Designing a nanobody against a YlbF family regulator

The target was a YlbF family regulator from a Syntrophomonadaceae bacterium.

Target sequence: MPLHEKYSSQMEAADQSIRDAIRAAQKAYVALEKAKASQIAYEIQHAEMEYQKAMKQLQAAQQHLPYVSAVQQMHFTQAQQMLQENAPQLQ

Starting nanobody, numbered sequentially along the chain: QVQLQESGGGLVQAGGSLRLSCAVSGIIASSYNMYWYRQAPGKQRELVAIILRNGLILYADSAKGRFTISRDNTKNTVYLQMDNLKPEDTAVYYCNAGRGSDNYWGQGTQVTVSS

Modelled complex:
């Protein structure tokens, strides 16, 4: 595999991991806010599961941060802060 | 004294558009997470749209592609542009400001979409 293609493929994998983690965090946050509004037991349980999944994906993706653009690093940080500020408070 | 005042509701035909406004006083809206919720008679309150204090915008599935939340910091006002309205969108729409334990609600504005 030519070096340029290998480098590009590694950068794409890191970028995809970061994008997937950001999407998971956004999905979890919406699920949390939806459950908070409805107070339906099923939605609360779903939101808690989505939150734990998103936290694990963010943790796993963090190792890729040095290899992605500054813009992607900023989006990742915003996603982490969003979930940290809104850890399950389903009251 | 914190006040959130919704306006812009009304009667509109299906396929039409409305723009809701949430005028905020007593706090700086950009320092809070701002939300739109709606509640139809006999139904649970439903999330519609979110604009976080860091500027991130998120939508519930029912709103994606049709509704747009925005904020004008010079007017301390949050908006909900609603396009391609459907009878299912008929509800009282509420503005909410949240930050930590702070939680402020408006009184709501009625949106009625006729077929």
């Amino acid at each position: 595999m030519p070096l340029h293609e290998k480098y590009s493929s590694q950068m794409e994998a890191a970028d995809q991991s970061i994008r997937d983690a950001i999407r998971a965090a956004q999905k979890a946050y919406v699920a949390l806010e939806k459950a908070k509004a409805s107070q339906i037991a099923y939605e609360i349980q779903h939101a808690e599961m989505e939150y734990q999944k998103a936290m694990k994906q963010l943790q796993a993706a963090q190792q890729h941060l040095p290899y992605v653009s500054a813009v992607q690093q900023m989006h990742f940080t915003q996603a982490q802060q969003m979930l940290q500020e809104n850890a399950p408070q389903l009251q | 004294q914190v006040q959130l005042q919704e306006s812009g509701g009304g009667l509109v035909q299906a396929g039409g558009s409305l723009r809701l406004s949430c005028a905020v006083s007593g706090i700086i809206a950009s320092s809070y997470n701002m939300y739109w919720y709606r509640q139809a008679p006999g139904k649970q309150r439903e999330l519609v749209a979110i604009i976080l204090r860091n500027g991130l915008i998120l939508y519930a599935d029912s709103a994606k592609g049709r509704f747009t939340i925005s904020r004008d910091n010079t007017k301390n006002t949050v908006y909900l542009q609603m396009d391609n309205l459907k009878p299912e969108d008929t509800a009282v729409y509420y503005c909410n400001a949240g930050r930590g334990s702070d939680n402020y609600w408006g009184q709501g504005t009625q949106v009625t979409v006729s077929s």

Every structure and binding outcome here came from computation, and nothing was measured.

The first round made the mutation L58V in the nanobody's CDR2, which was predicted to weaken binding. Leu58 had rested against the target's Gln26, Tyr29 and Val30, whereas the variant could not be placed reliably. Valine is also hydrophobic but is shorter, and it may have failed to reach across this patch. The starting sequence remained the working design.

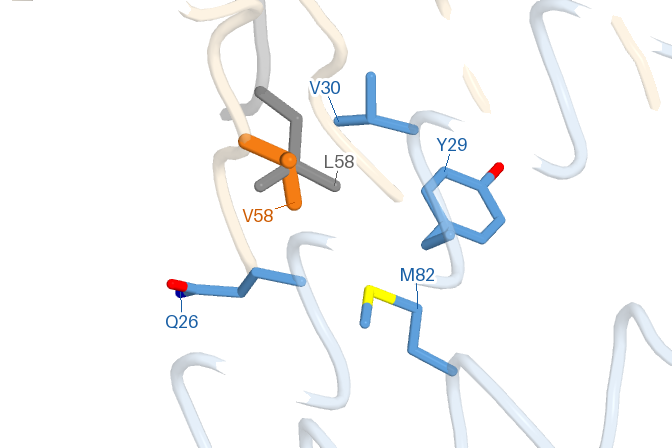
L58V near target Gln26, Tyr29, Val30 and Met82, with the old side chain gray, the new one orange and target residues blue. Throughout, dashed lines are the polar contacts of just the one model drawn; the text counts only contacts that most of the models share.

The N33Y variant, altered in CDR1, was modelled to bind more weakly than the working design. Asn33 had only grazed the target's Tyr29 and Glu85. With tyrosine there was no dependable model of the complex, perhaps because the ring needed more room than the site offered.

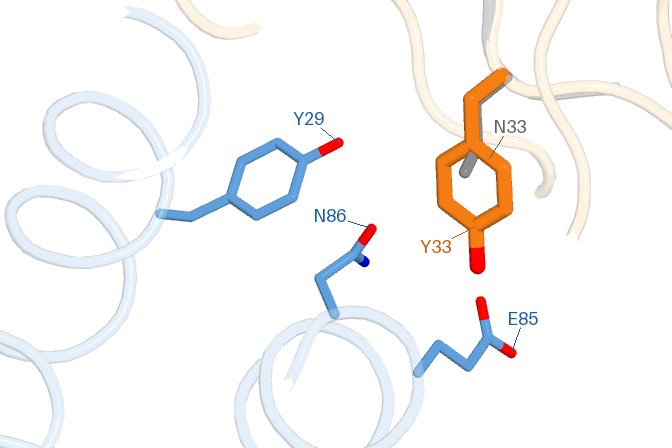
N33Y laid onto the earlier design's pose, with target Tyr29, Glu85 and Asn86.

Next came I50L in CDR2, and predicted binding was diminished by it. Ile50 had packed against the target's Tyr29 and Glu33, but leucine left the binding position uncertain. The two side chains are isomers, so the position of the branch probably mattered.

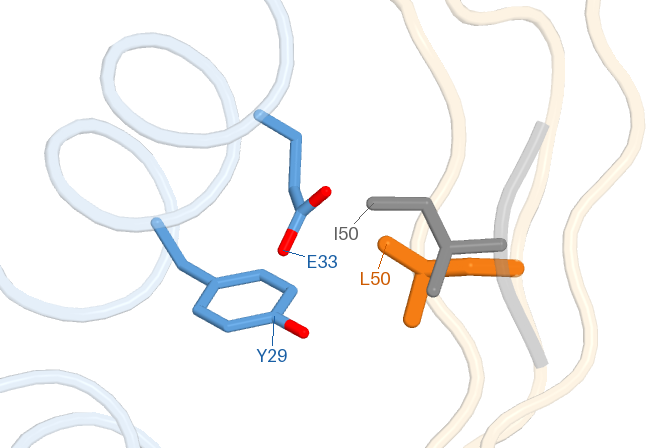
I50L beside target Tyr29 and Glu33.

In simulations, the L58Y variant was predicted to bind far less favorably than the working design. Leucine's packing on the target's Gln26, Tyr29 and Val30 gave way to an unresolved arrangement. Since a smaller and a larger residue had now both fared worse, the site appeared to need a close fit.

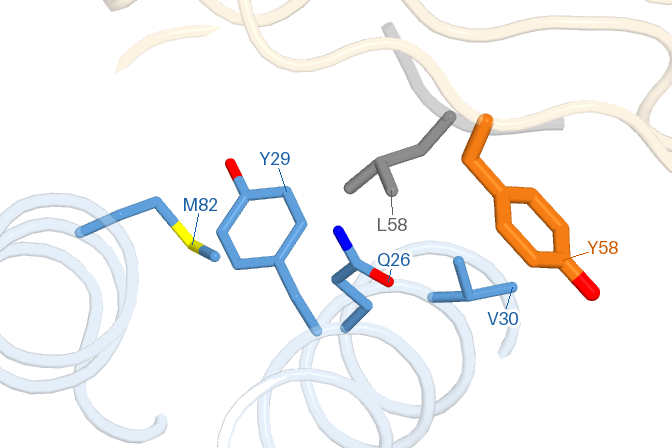
L58Y among target Gln26, Tyr29, Val30 and Met82.

With L56N in CDR2, binding was expected to be poorer. Leu56 had lain against the target's Met82, and the variant found no convincing placement. A polar amide is costly to strip of water, which may have made it a poor replacement at this nonpolar contact.

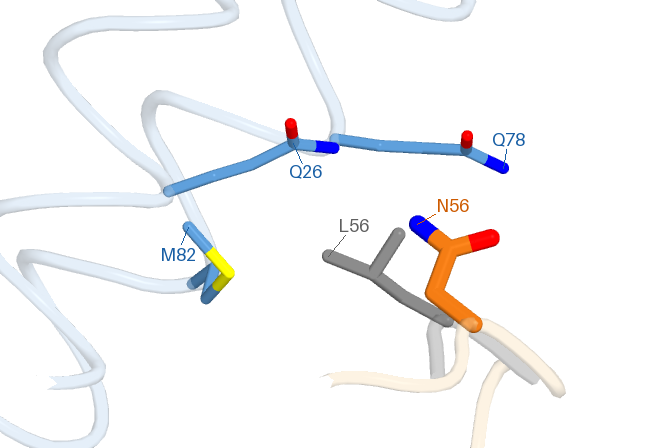
L56N near target Gln26, Gln78 and Met82.

Once N54P was made in CDR2, the modelled interaction was undermined. Asn54 had merely brushed the target's Gln78, yet the proline variant could not be positioned with confidence. Proline restricts the backbone and lacks an amide hydrogen, so it may have distorted the loop.

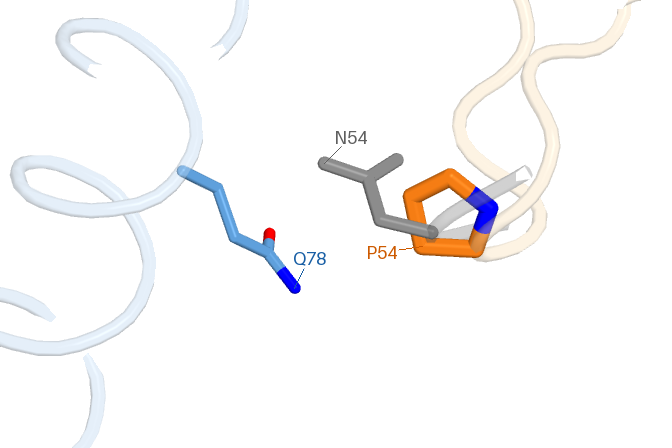
N54P next to target Gln78.

On the next prediction, L52F in CDR2 made binding much weaker. Leu52 had fitted against the target's Tyr29 and Met82. Phenylalanine can pair well with both kinds of side chain, but no reliable complex emerged, suggesting that its rigid ring was too bulky here.

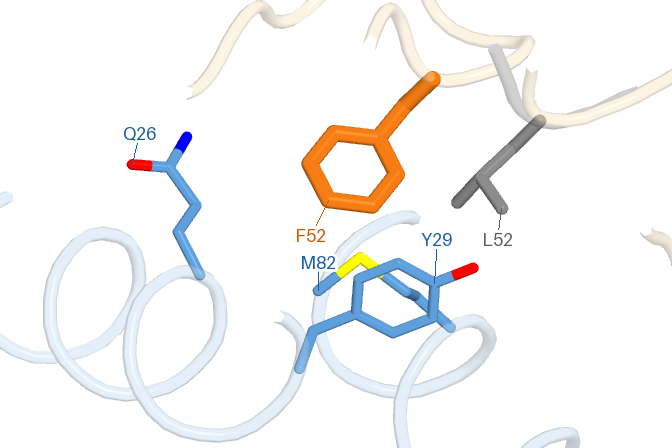
L52F with target Gln26, Tyr29 and Met82.

All told, the variant combining I50A, N54D and L58I was computed to bind far more weakly, and its placement was uncertain. Alanine removed most of the side chain that had met the target's Tyr29 and Glu33, aspartate added a charge near Gln78, and isoleucine reshaped the contact with Gln26, Tyr29 and Val30. Their separate effects could not be told apart.

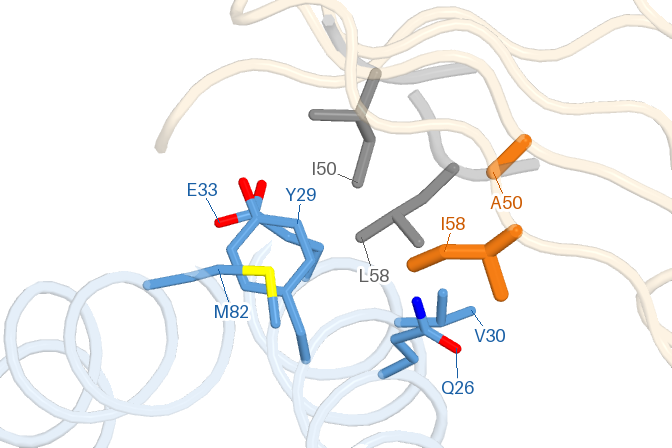
L58I and I50A with target Gln26, Tyr29, Val30, Glu33 and Met82.

L56V was examined next, and predicted binding was enhanced by it. Where leucine had packed on the target's Met82, valine packed on Gln78. Taken with the asparagine result, this suggested that a compact, nonpolar side chain suited the position and that its contact with Met82 was dispensable. This variant became the working design.

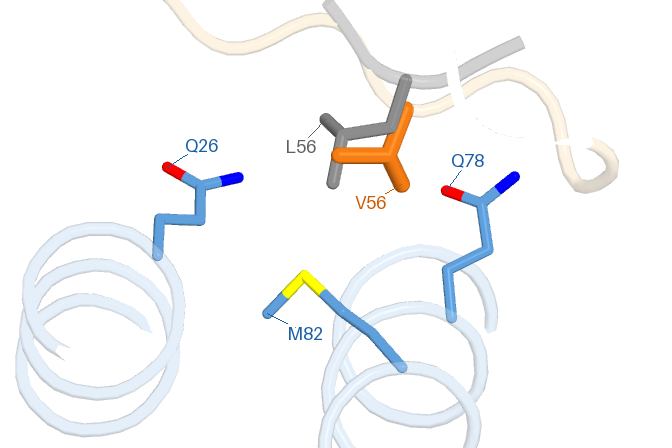
L56V near target Gln26, Gln78 and Met82.

The G98R variant, changed in CDR3, was predicted to bind more favorably than the working design. Gly98 had made no lasting contact. Arginine formed a salt bridge with the target's Glu33, and the nanobody's framework Tyr37 gained a hydrogen bond to the same glutamate. The new charge pairing apparently outweighed any repulsion from the target's nearby Lys36. G98R was carried forward.

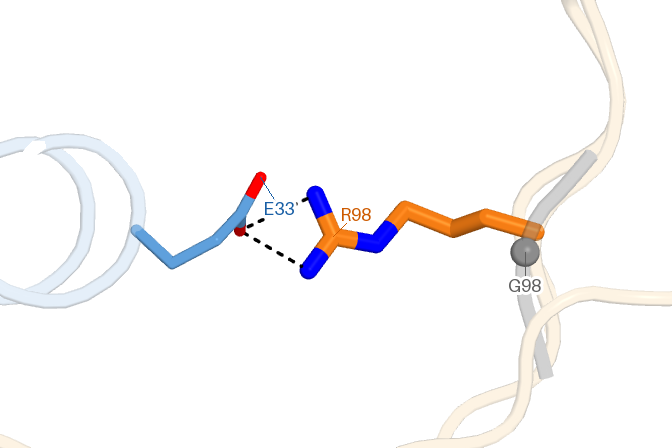
G98R beside target Glu33.

With Y59E in CDR2, binding was expected to be poorer. Both tyrosine and glutamate made only glancing contact with the target's Val30. Elsewhere, the nanobody's Tyr37 lost its hydrogen bond to Glu33, and Asn54 lost two it had by then formed with Gln78. The effect seemed indirect, and the mutation was dropped.

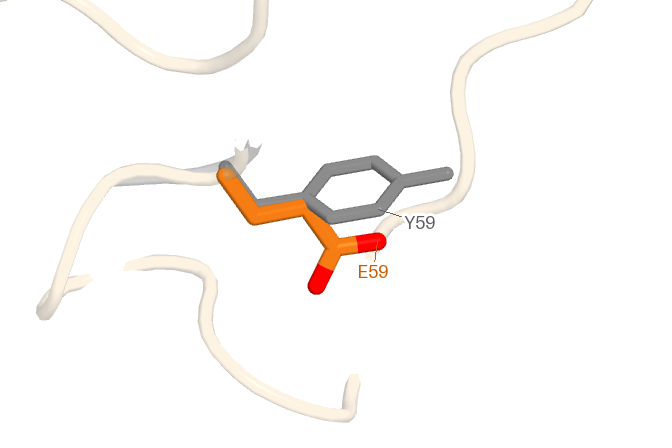
Y59E, with no target residue close enough to be drawn.

Once N54S, R98K and D102A were made together, the modelled interaction was strengthened. Asn54 had hydrogen-bonded to the target's Gln78 and Gln81, while serine only skimmed Gln78. Lys98 kept the salt bridge to Glu33 without arginine's close approach to Lys36, although the nanobody's Tyr37 lost its bond to Glu33. Position 102 in CDR3 had no steady contact before or after. These contacts did not readily explain the gain, and no one mutation could be credited. All three entered the working design.

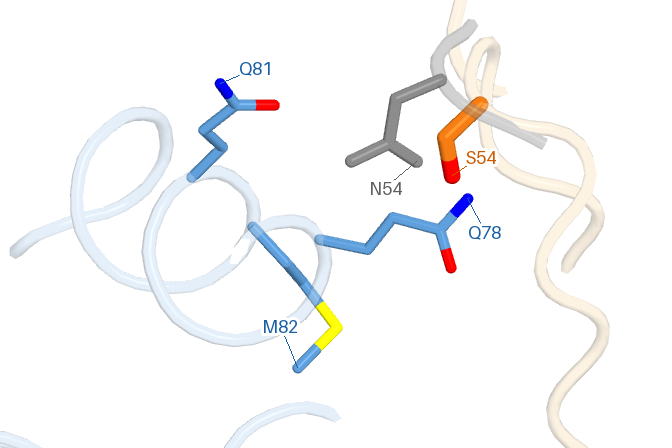
N54S with target Gln78, Gln81 and Met82.

The following prediction had R53K, V56A and Y59F, all in CDR2, together making binding much weaker. Lys53 preserved arginine's salt bridge to the target's Glu85, and Phe59 grazed Val30 as tyrosine had. Ala56 gave up valine's by now light contacts with Gln26 and Gln78. Such modest changes did not account for so large a drop, and the set was discarded.

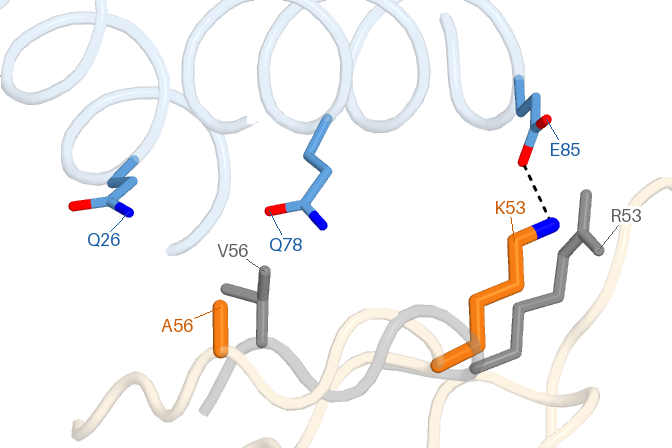
R53K and V56A with target Gln26, Gln78 and Glu85.

The L58F variant was computed to bind far more weakly. Leucine had still been packed on the target's Gln26, Tyr29 and Val30, and phenylalanine gave no trustworthy arrangement. Because it lacks tyrosine's hydroxyl, the ring itself was the likely obstacle in both aromatic variants.

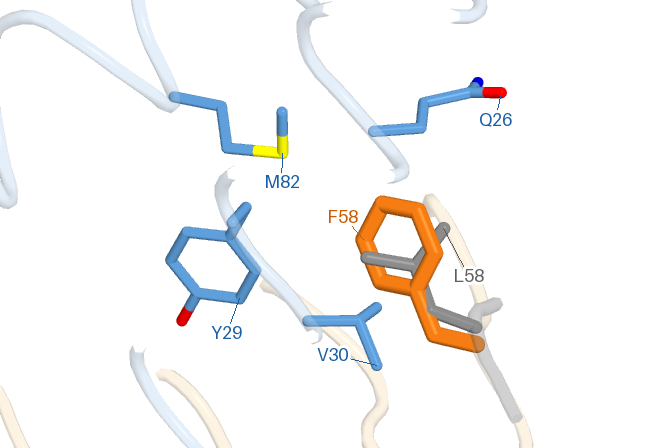
L58F among target Gln26, Tyr29, Val30 and Met82.

The next round combined Y35R in CDR1 with R53K and S54L, and predicted binding was greatly diminished. Tyr35 had hydrogen-bonded to the target's Tyr29 and Glu33 and packed on Glu33, whereas arginine kept only the bond to Tyr29. Lys53 lost the Glu85 salt bridge and just brushed Gln78, while Leu54 packed on Met74, His75 and Gln78.

The whole nanobody shifted. Its Tyr37 bonded to Glu33, Gln44 met Ala37 and Leu52 met Gln78, but packing was lost between its Tyr37, Leu47 and Leu52 and the target's Ala37, Lys34 and Tyr29, respectively. The new contacts apparently did not repay the old ones, though no single mutation could be blamed.

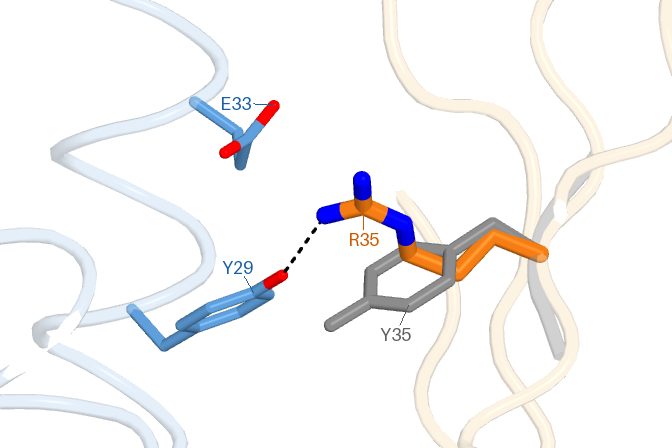
Y35R with target Tyr29 and Glu33, the old binder laid onto the new pose.

In simulations, the S31D variant was predicted to bind about as favorably as the working design. Neither serine nor aspartate at this CDR1 position held a contact with the target, so the added charge presumably faced solvent. The mutation was not kept.

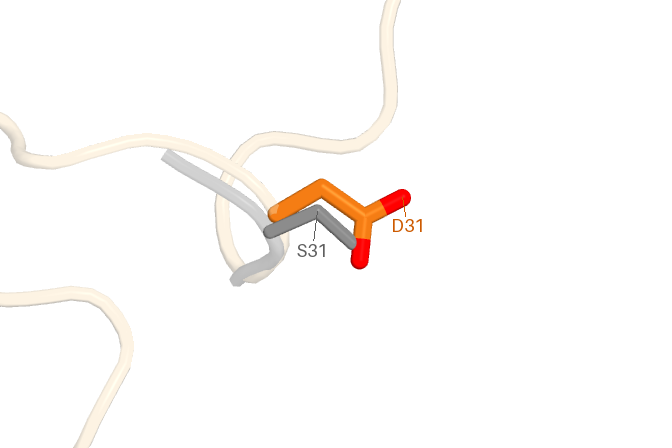
S31D, with no target residue near enough to be shown.

With Y35Q, binding was expected to be much poorer. Yet glutamine retained both hydrogen bonds, to the target's Tyr29 and Glu33, as well as the packing on Glu33. The nanobody's Asn33 and Tyr37 even gained bonds to Tyr29 and Glu33, respectively, and its Arg45 packed on Ala37. The contacts left the loss unexplained. Possibly tyrosine's broad, rigid ring filled the interface in a way a flexible amide could not.

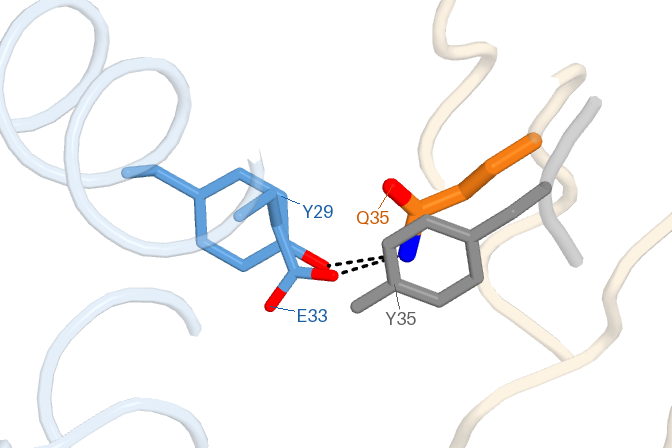
Y35Q beside target Tyr29 and Glu33.

Once K98R was made, the modelled interaction stayed about as strong as in the working design. Both residues formed the salt bridge to the target's Glu33. Arginine restored the bond from the nanobody's Tyr37 to Glu33 but again came close to the target's Lys36. Either positive side chain therefore seemed to serve, and R98K alone probably had not driven the earlier three-mutation gain. Lysine stayed.

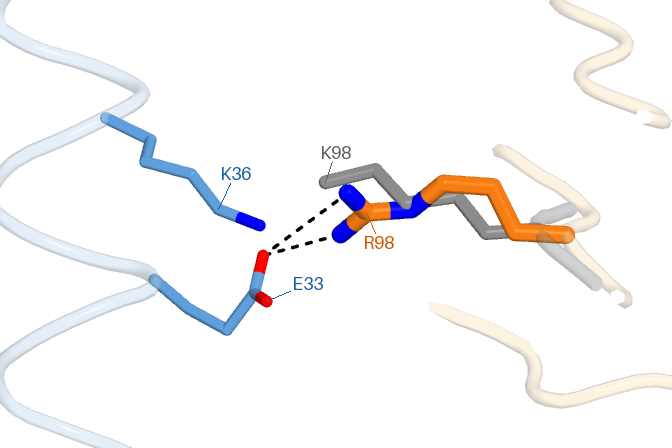
K98R with target Glu33 and Lys36.

L58Y, now made on the updated working design, was again predicted to make binding much weaker. Leucine's contacts with the target's Gln26, Tyr29 and Val30 were replaced by no dependable placement. The improvements elsewhere had apparently not made room for a ring.

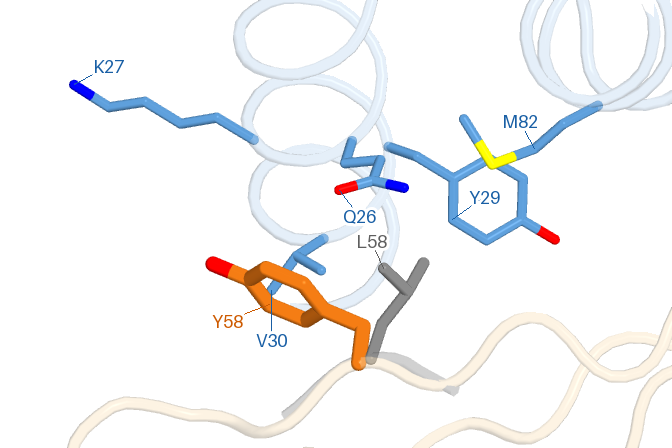
L58Y laid onto the earlier design's pose, with target Gln26, Lys27, Tyr29, Val30 and Met82.

The best design overall carried N54S, L56V, G98K and D102A. It was predicted to bind far better than the starting nanobody, with moderate confidence in its modelled interface.

Final sequence: QVQLQESGGGLVQAGGSLRLSCAVSGIIASSYNMYWYRQAPGKQRELVAIILRSGVILYADSAKGRFTISRDNTKNTVYLQMDNLKPEDTAVYYCNAKRGSANYWGQGTQVTVSS

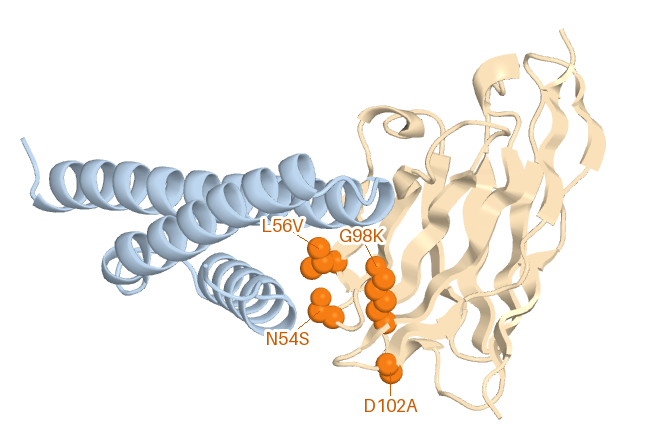
The whole final complex, with the target pale blue, the binder pale orange and side chains that differ from the start as orange spheres.

The predictions favored a binder that closely covered the target's helical surface around Tyr29 and Glu33. The nanobody's Ile50 packed on both, Leu52 on Tyr29 and Met82, and Leu58 on Gln26, Tyr29 and Val30. Each did better than every replacement tried. Position 35 favored tyrosine, hydrogen-bonded to Tyr29 and Glu33, and position 56 favored the compact, nonpolar valine. In the framework, Tyr37 packed on the target's Ala37, Gln44 on Ser38, and Leu47 on Glu33 and Lys34, although alternatives there went untested.

Around this core, the models favored positive side chains facing the target's glutamates: lysine or arginine at 98 for Glu33, and Arg53, never changed on its own, for Glu85. They argued against aromatic rings at 33, 52 and 58, leucine at 50, valine at 58, glutamine at 35, proline at 54, asparagine at 56 and glutamate at 59. Extra hydrogen bonds alone were a poor guide. The predictions favored preserving the snug hydrophobic fit and pairing the target's negative charges around it.